# Mutating a minibinder against a stonustoxin subunit beta-like protein

Target, a stonustoxin subunit beta-like protein from Euteleosteomorpha, possibly a single domain of it: MLMKLYFFLPSDAHELILDPNTAHKNLCLSEENRKVTWGEEKQSYRRHPERFDQCPQVLCEQSLDGCCYWEVEVTEPFNIGVTYKPTRRSGDVDDCKLGCNDKSWSLICSDEGCYTLHCSQRVNVSSLCQRSSRVGVYLDWPAGSLSFYRVLSSNWVHLHTFRTTFSEPLYPAVELRTHSSALFC

Starting design, a 70-residue minibinder: SKKKRKKILKAQKKEIKKQLKKIQKERPGYSKVGSIDYHESGENVLDANVTFADSGKKAFLRAEADVDDN

The predicted pose of the binder on its target:
């Protein structure tokens, strides 16, 4: 009998901040750069080489190469996950899109259901059953695992675990569409 | 079977408690376990939601058993 043990300490969750220099112009940052909301009117952001120009995405400032836990309050439709840097920032191509390449891993939820995404390959997972939800993300970079959980009143329901070998630090990332939002808690 | 499941659960709880003792030794604010709520969340998967009495801090632990019946 082989036993695998995982643990995380939600009370010591990492505090993550969105990087306004990376935010697509439809993405509005608020609450001290912890919240991102999709808006119809484009923001007046300065030009920046790290800004996504076509993909409605934003990265966190922190790069992660350890054991990290964070929670995101989300309103569907959303795409949340992690990506290596550098990520292509120009164009509407798979190399820029979170989960559509070999450098990124994500969870996508919409009214059509939830699935994880890596290399554009989908794995269906349990629906969140609500448009507004709390998702926990656990990264064990040394062990090569990335896990997603639904958070319900201090209960964690496992959604999916990616198992791979990470070779670069990972940035948490968000892609939003109309009427959606994400708040890093 | 029920006997096999009980044996697995006992081993899973032992591993969870072993890890809890390590957390208590190594991390401030996690010194005294207040409650452990176990939940069987899948075939040979046991989750534990822990609240520490000294701080109110929480921990989540998962033990997955890989049992070869062949």

The site centred on the target's N-terminal strand, L2 to F8, with the flanking loop residues M1 and L9 to D12 and a nearby patch including Y149, N155, W156 and H158. The binder's third strand paired with the target strand through backbone hydrogen bonds, while its first helix lay against target M1, M3, L5, F7 and L9.

All structures and binding effects here were predicted, not measured, and could be mistaken. Each round mutated the best design so far, called the parent.

## Round 1: A59R

Binder A59, in the third strand, only grazed target F8, L9 and P10. Carrying A59R, the binder was predicted to interact with the target far more weakly than the parent did. No reliable pose emerged. A long, charged side chain probably suited this nonpolar spot poorly.

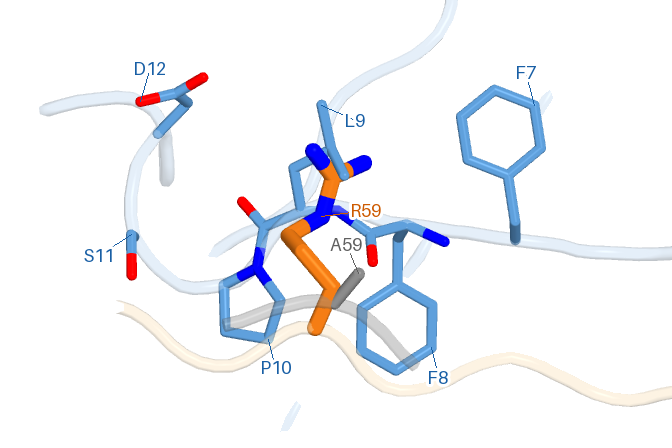
A59R laid onto the parent's pose near target F7 to D12, with the old side chain gray, the new one orange and target residues blue. Each close-up shows one of several predicted models, with close polar atoms joined by dashes; a bond that most other predictions lack is treated as absent in the text.

## Round 2: E64N

Binder E64 paired its backbone with target K4, and both hydrogen-bonded to and packed against target Y6. For the E64N variant, the modelled interface bound worse. Asparagine kept the backbone pairing but lost both Y6 contacts, perhaps because it was too short to reach.

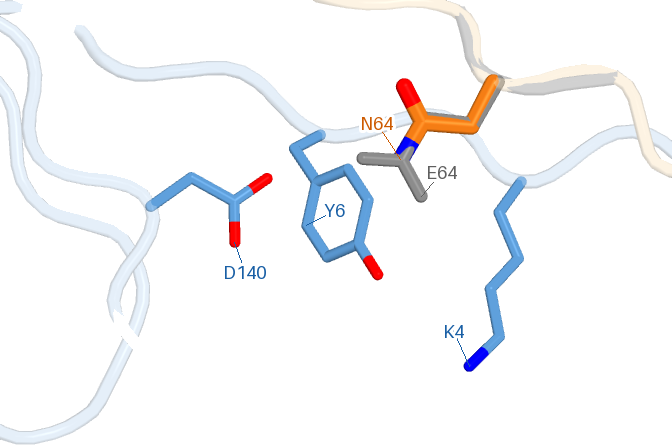
E64N near target K4, Y6 and D140, with the parent laid onto the new pose.

## Round 3: L61T

Binder L61, in the third strand, rested against target F7. The bottom line on L61T was poorer predicted binding. Threonine still touched F7, and binder R27 gained a salt bridge to target D12. The smaller, more polar side chain likely covered the aromatic ring less well.

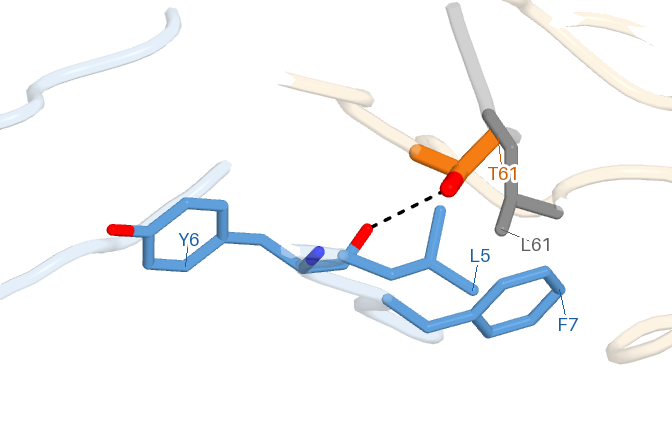
L61T beside target L5, Y6 and F7.

## Round 4: R62D

Binder R62 paired its backbone with target Y6 and lay against target Y6 and H158. With R62D, the computed interaction was much weaker than the parent's. The binder had no dependable placement, suggesting that a short acid was unwelcome beside these rings. Aspartate is also a poor strand former.

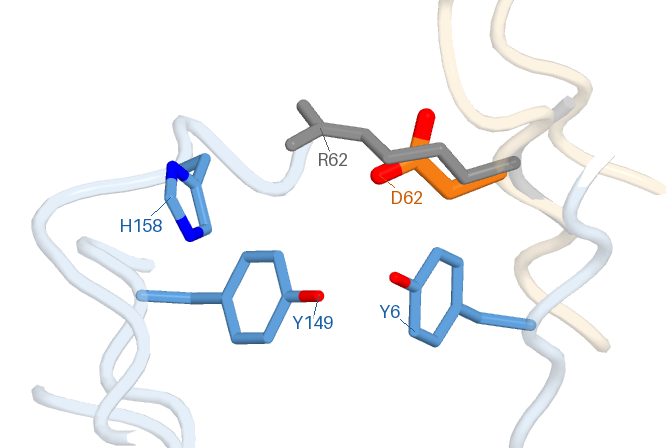
R62D laid onto the parent's pose near target Y6, Y149 and H158.

## Round 5: A63E

Binder A63 made only glancing contact with target M3, K4 and L5. The A63E variant was predicted to bind far worse. Its pose could not be settled. Glutamate may have forced bulk and charge against the nonpolar M3 and L5.

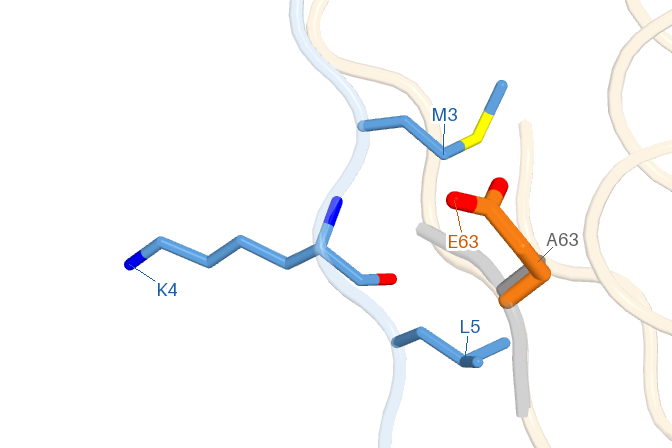
A63E laid onto the parent's pose near target M3, K4 and L5.

## Round 6: Y30D+A65L

Binder Y30, in a loop, touched target L9 and D12 and hydrogen-bonded to the latter, while binder A65 nestled against target M1 and M3. Together, the mutations gave much poorer predicted binding. No convincing complex was found. Aspartate could have repelled D12, or leucine could have crowded the methionines, but the effects were not separated.

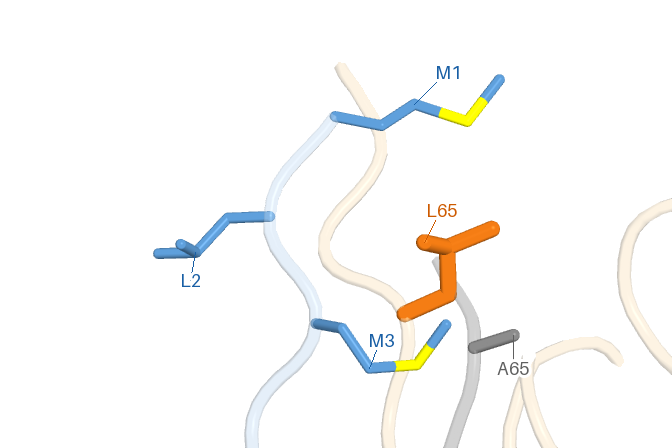
A65L beside target M1, L2 and M3.

## Round 7: A59S

This round returned to binder A59 and its faint contact with target F8, L9 and P10. Carrying A59S, the binder formed a far weaker predicted interaction than the parent. Again the pose was uncertain. Serine is barely larger than alanine, so size alone could not explain both results here; the position seemed intolerant of polarity.

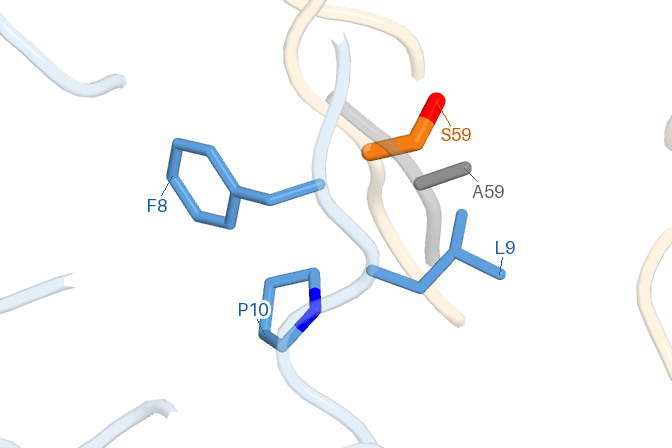
A59S beside target F8, L9 and P10.

## Round 8: N49M+F60Y

Binder N49, in the second strand, hydrogen-bonded to target N155 and touched W156. Binder F60 paired with target F8 and sat among F8, Y149 and W156. For N49M+F60Y, the modelled interface bound worse.

Both new residues touched target Y69 and W156, and Y60 also reached target Y138. Backbone pairing survived, but the N155 bond, the packing on F8 and Y149, and binder K57's salt bridge to target D12 disappeared. Poorer seating in the aromatic cluster was a plausible cause, though either mutation could have been responsible.

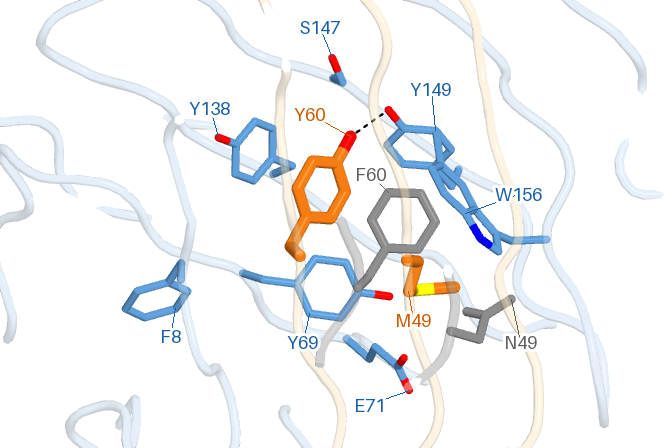
N49M+F60Y among target F8, Y69, E71, Y138, S147, Y149 and W156.

## Round 9: R62S

Binder R62 still lay against target Y6 and H158. The upshot of R62S was essentially unchanged predicted binding, and the parent stayed. Serine kept the backbone pairing and packing with Y6 but lost H158. Target D12 traded binder Y30 and K57 for R27, while binder N49 and K58 gained packing on target N155 and W156, respectively. These shifts may have compensated; arginine was evidently dispensable in this parent.

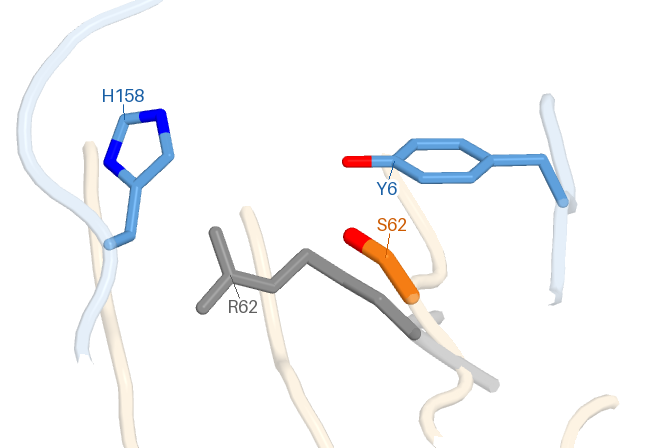
R62S beside target Y6 and H158.

## Round 10: Y30V

Binder Y30 reached from its loop to target L9 and D12. With Y30V, the computed interaction was weaker than the parent's. Valine made no lasting target contact, and binder K57 and K58 lost their polar bonds to target D12 and S11. New contacts around target N155 and W156 apparently did not make up for loosening this end of the site.

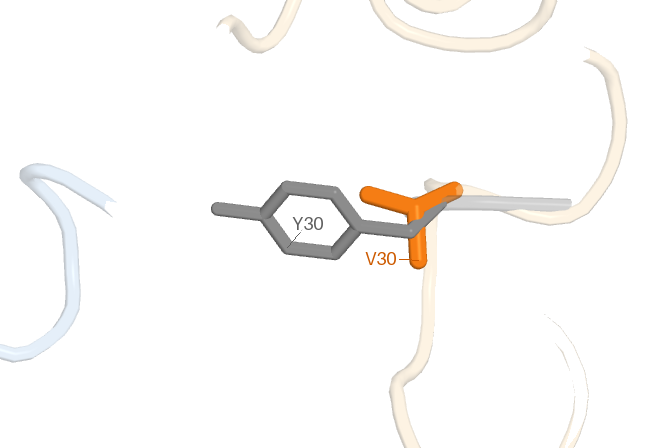
Y30V with the parent laid onto the new pose and no target residue close enough to draw.

## Round 11: D66E

Binder D66, at the end of the third strand, paired its backbone with target L2. The D66E variant was predicted to bind better and became the parent. Glutamate made the same backbone bond, so contacts did not explain the gain. Its greater preference for strands may have steadied the pairing.

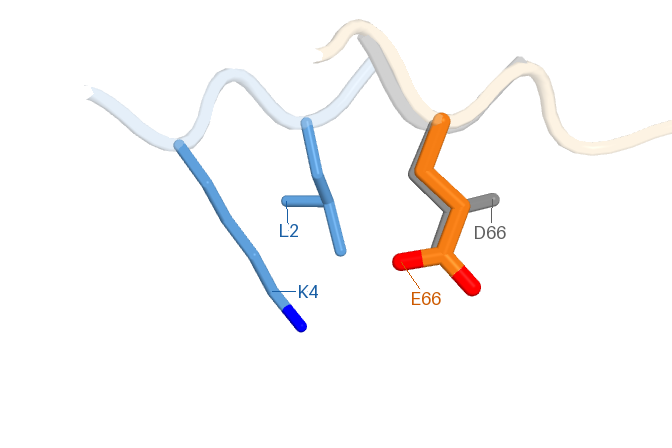
D66E near target L2 and K4, with the previous binder laid onto the new pose.

## Round 12: Q12M+E15A

Binder Q12 and E15, both in the first helix, leaned on target M3. The net result of Q12M+E15A was improved predicted binding, and both mutations were carried forward. M12 and A15 still touched M3. Nonpolar, helix-friendly residues probably made better neighbours for a methionine, although neither was tested alone.

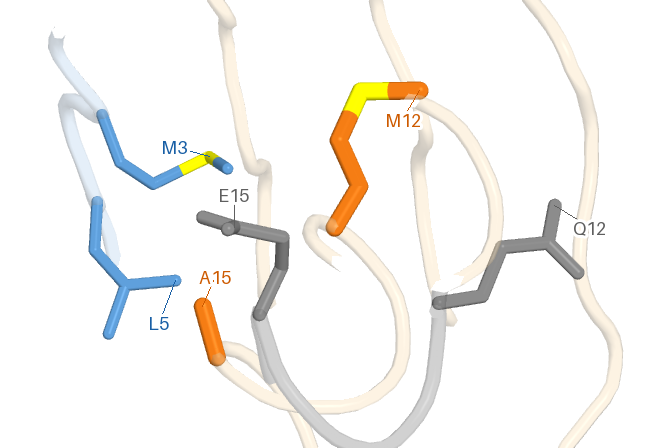
Q12M+E15A beside target M3 and L5.

## Round 13: R62D

In the updated parent, binder R62 hydrogen-bonded to target H158 as well as packing against it and Y6. Carrying R62D, this binder was predicted to interact far more weakly than its parent. This time a pose formed, but aspartate kept only the backbone bond to Y6. Binder E64 also lost its packing on Y6, while binder A11 and N49 picked up target M1 and W156. Uncovering Y6 and placing a second acid near E64 may both have hurt.

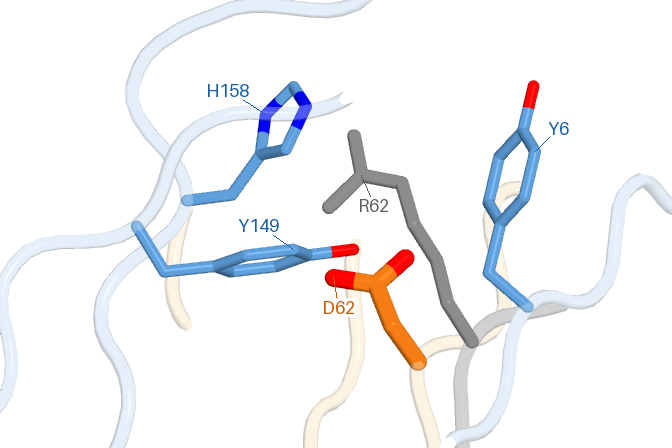
R62D beside target Y6, Y149 and H158.

## Round 14: I23E+F60W

Binder I23, in the helix, covered target F7 and L9, and binder F60 occupied the cluster of target F8, Y149 and W156. For I23E+F60W, the modelled interface bound far worse.

Tryptophan kept all of phenylalanine's partners, but glutamate lost L9. Despite gains at binder A15 and N49, binder Q19 left target F7, K58 left W156, and E64 lost a salt bridge that the parent made to target R163. Charge on a hydrophobic patch was a likely culprit, but tryptophan's bulk could not be ruled out.

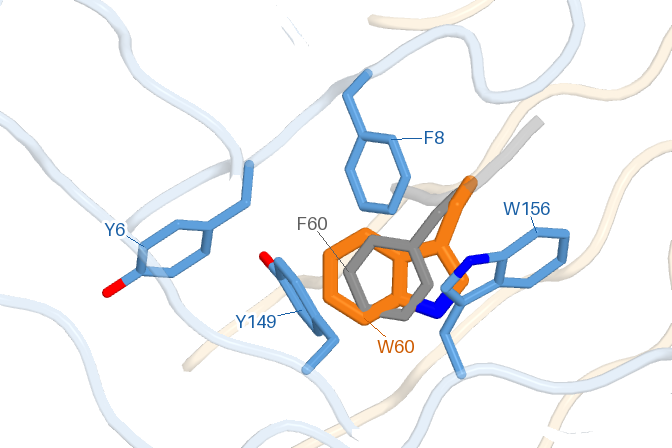
F60W among target Y6, F8, Y149 and W156.

## Round 15: V45A

Binder V45, in the second strand, had no persistent contact with the target. On balance, V45A improved predicted binding, and the variant became the parent. Alanine made no steady contact either, so the interface offered no explanation. The effect may have acted through the binder's own fold.

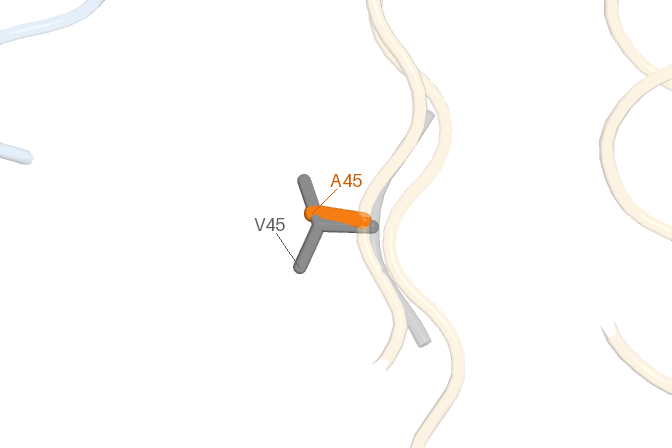
V45A, with no target residue close enough to draw.

## Round 16: Q19A

Binder Q19, in the helix, lay across target L5 and F7. With Q19A, the computed interaction roughly matched the parent's, and the mutation was not kept. Alanine retained L5 but lost F7, and binder K57 slipped off target S11. Those contacts apparently contributed little.

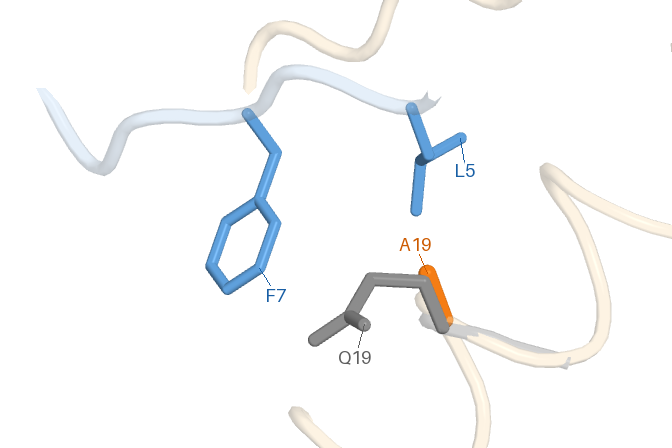
Q19A beside target L5 and F7.

## Round 17: L61M+E66K

Binder L61 packed against target F7, and binder E66 paired with the backbone of target L2. The L61M+E66K variant was predicted to bind about as well as the parent, which was retained. Both contacts persisted. Unless the effects cancelled, methionine supplied the nonpolar bulk that threonine had lacked, and position 66 did not need a negative charge.

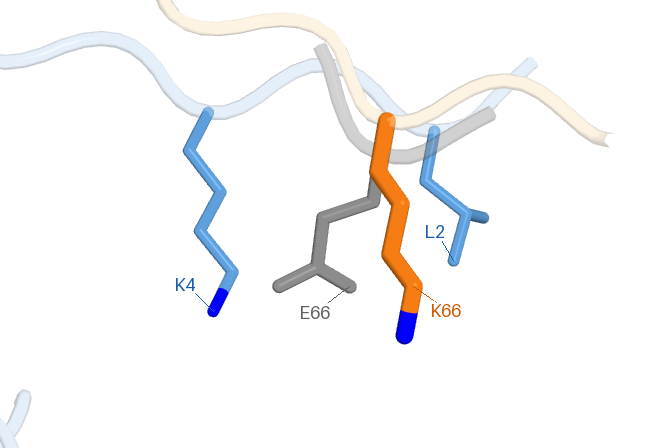
E66K beside target L2 and K4.

## Round 18: R62Q

Binder R62 packed against target Y6 and H158 and hydrogen-bonded to the histidine. The bottom line on R62Q was much poorer predicted binding. Glutamine kept the backbone pairing but gave up those side-chain contacts, bonding instead to the backbone of target W156. Binder N49 lost its own bond there and its contact with target N155, and binder K58 left W156.

Glutamine may therefore have disrupted a neighbouring network. Serine had been tolerated, albeit in an earlier parent, so the loss of arginine was probably not the whole explanation.

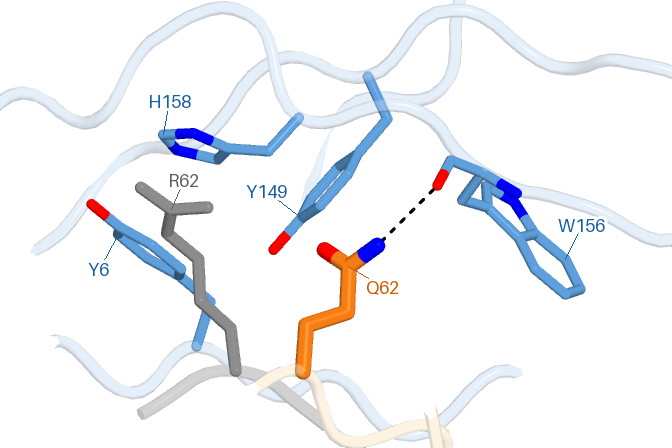
R62Q beside target Y6, Y149, W156 and H158.

## The final design and what the target wants

The best design came from round 15 and carried Q12M+E15A+V45A+D66E. It had a confidently modelled interface and was predicted to bind far better than the start.

Final sequence: SKKKRKKILKAMKKAIKKQLKKIQKERPGYSKVGSIDYHESGENALDANVTFADSGKKAFLRAEAEVDDN

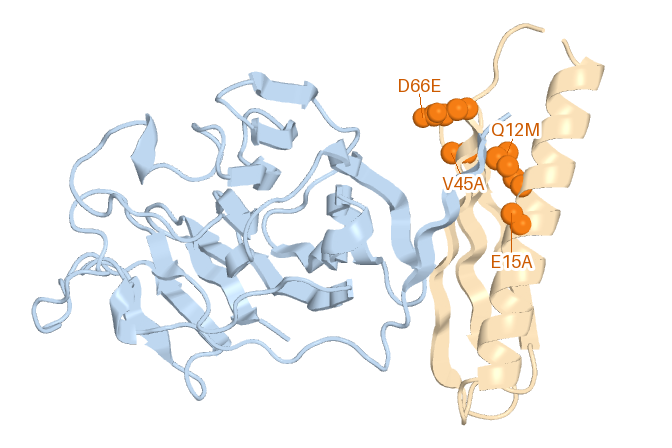
The whole final complex, with the target pale blue, the binder pale orange and side chains that differ from the start as orange spheres.

The predictions favored a binder strand whose positions 60, 62, 64 and 66 paired with the backbone of target F8, Y6, K4 and L2. Phenylalanine at 60 fitted among target F8, Y149 and W156; larger aromatics fared worse, though only in double mutants. Arginine at 62 engaged target Y6 and H158, and serine was tolerated in the starting design, but aspartate and glutamine were strongly disfavored. Glutamate at 64 reached target Y6 and R163. At 66, glutamate outperformed aspartate, and lysine appeared acceptable.

Along target M1, M3, L5, F7 and L9, the predictions favored nonpolar cover: methionine and alanine together at binder 12 and 15, leucine or perhaps methionine at 61, and probably isoleucine at 23. Binder Y30 was worth keeping against target L9, Q19 was expendable, and alanine was preferred at 45 for reasons the contacts did not reveal.

The alanines at binder 59 and 63 mattered despite their faint contacts, and the one at 65 may have too. The predictions favored keeping these positions small and nonpolar, avoiding even serine at 59, and keeping new charges away from the target's hydrophobic strand face.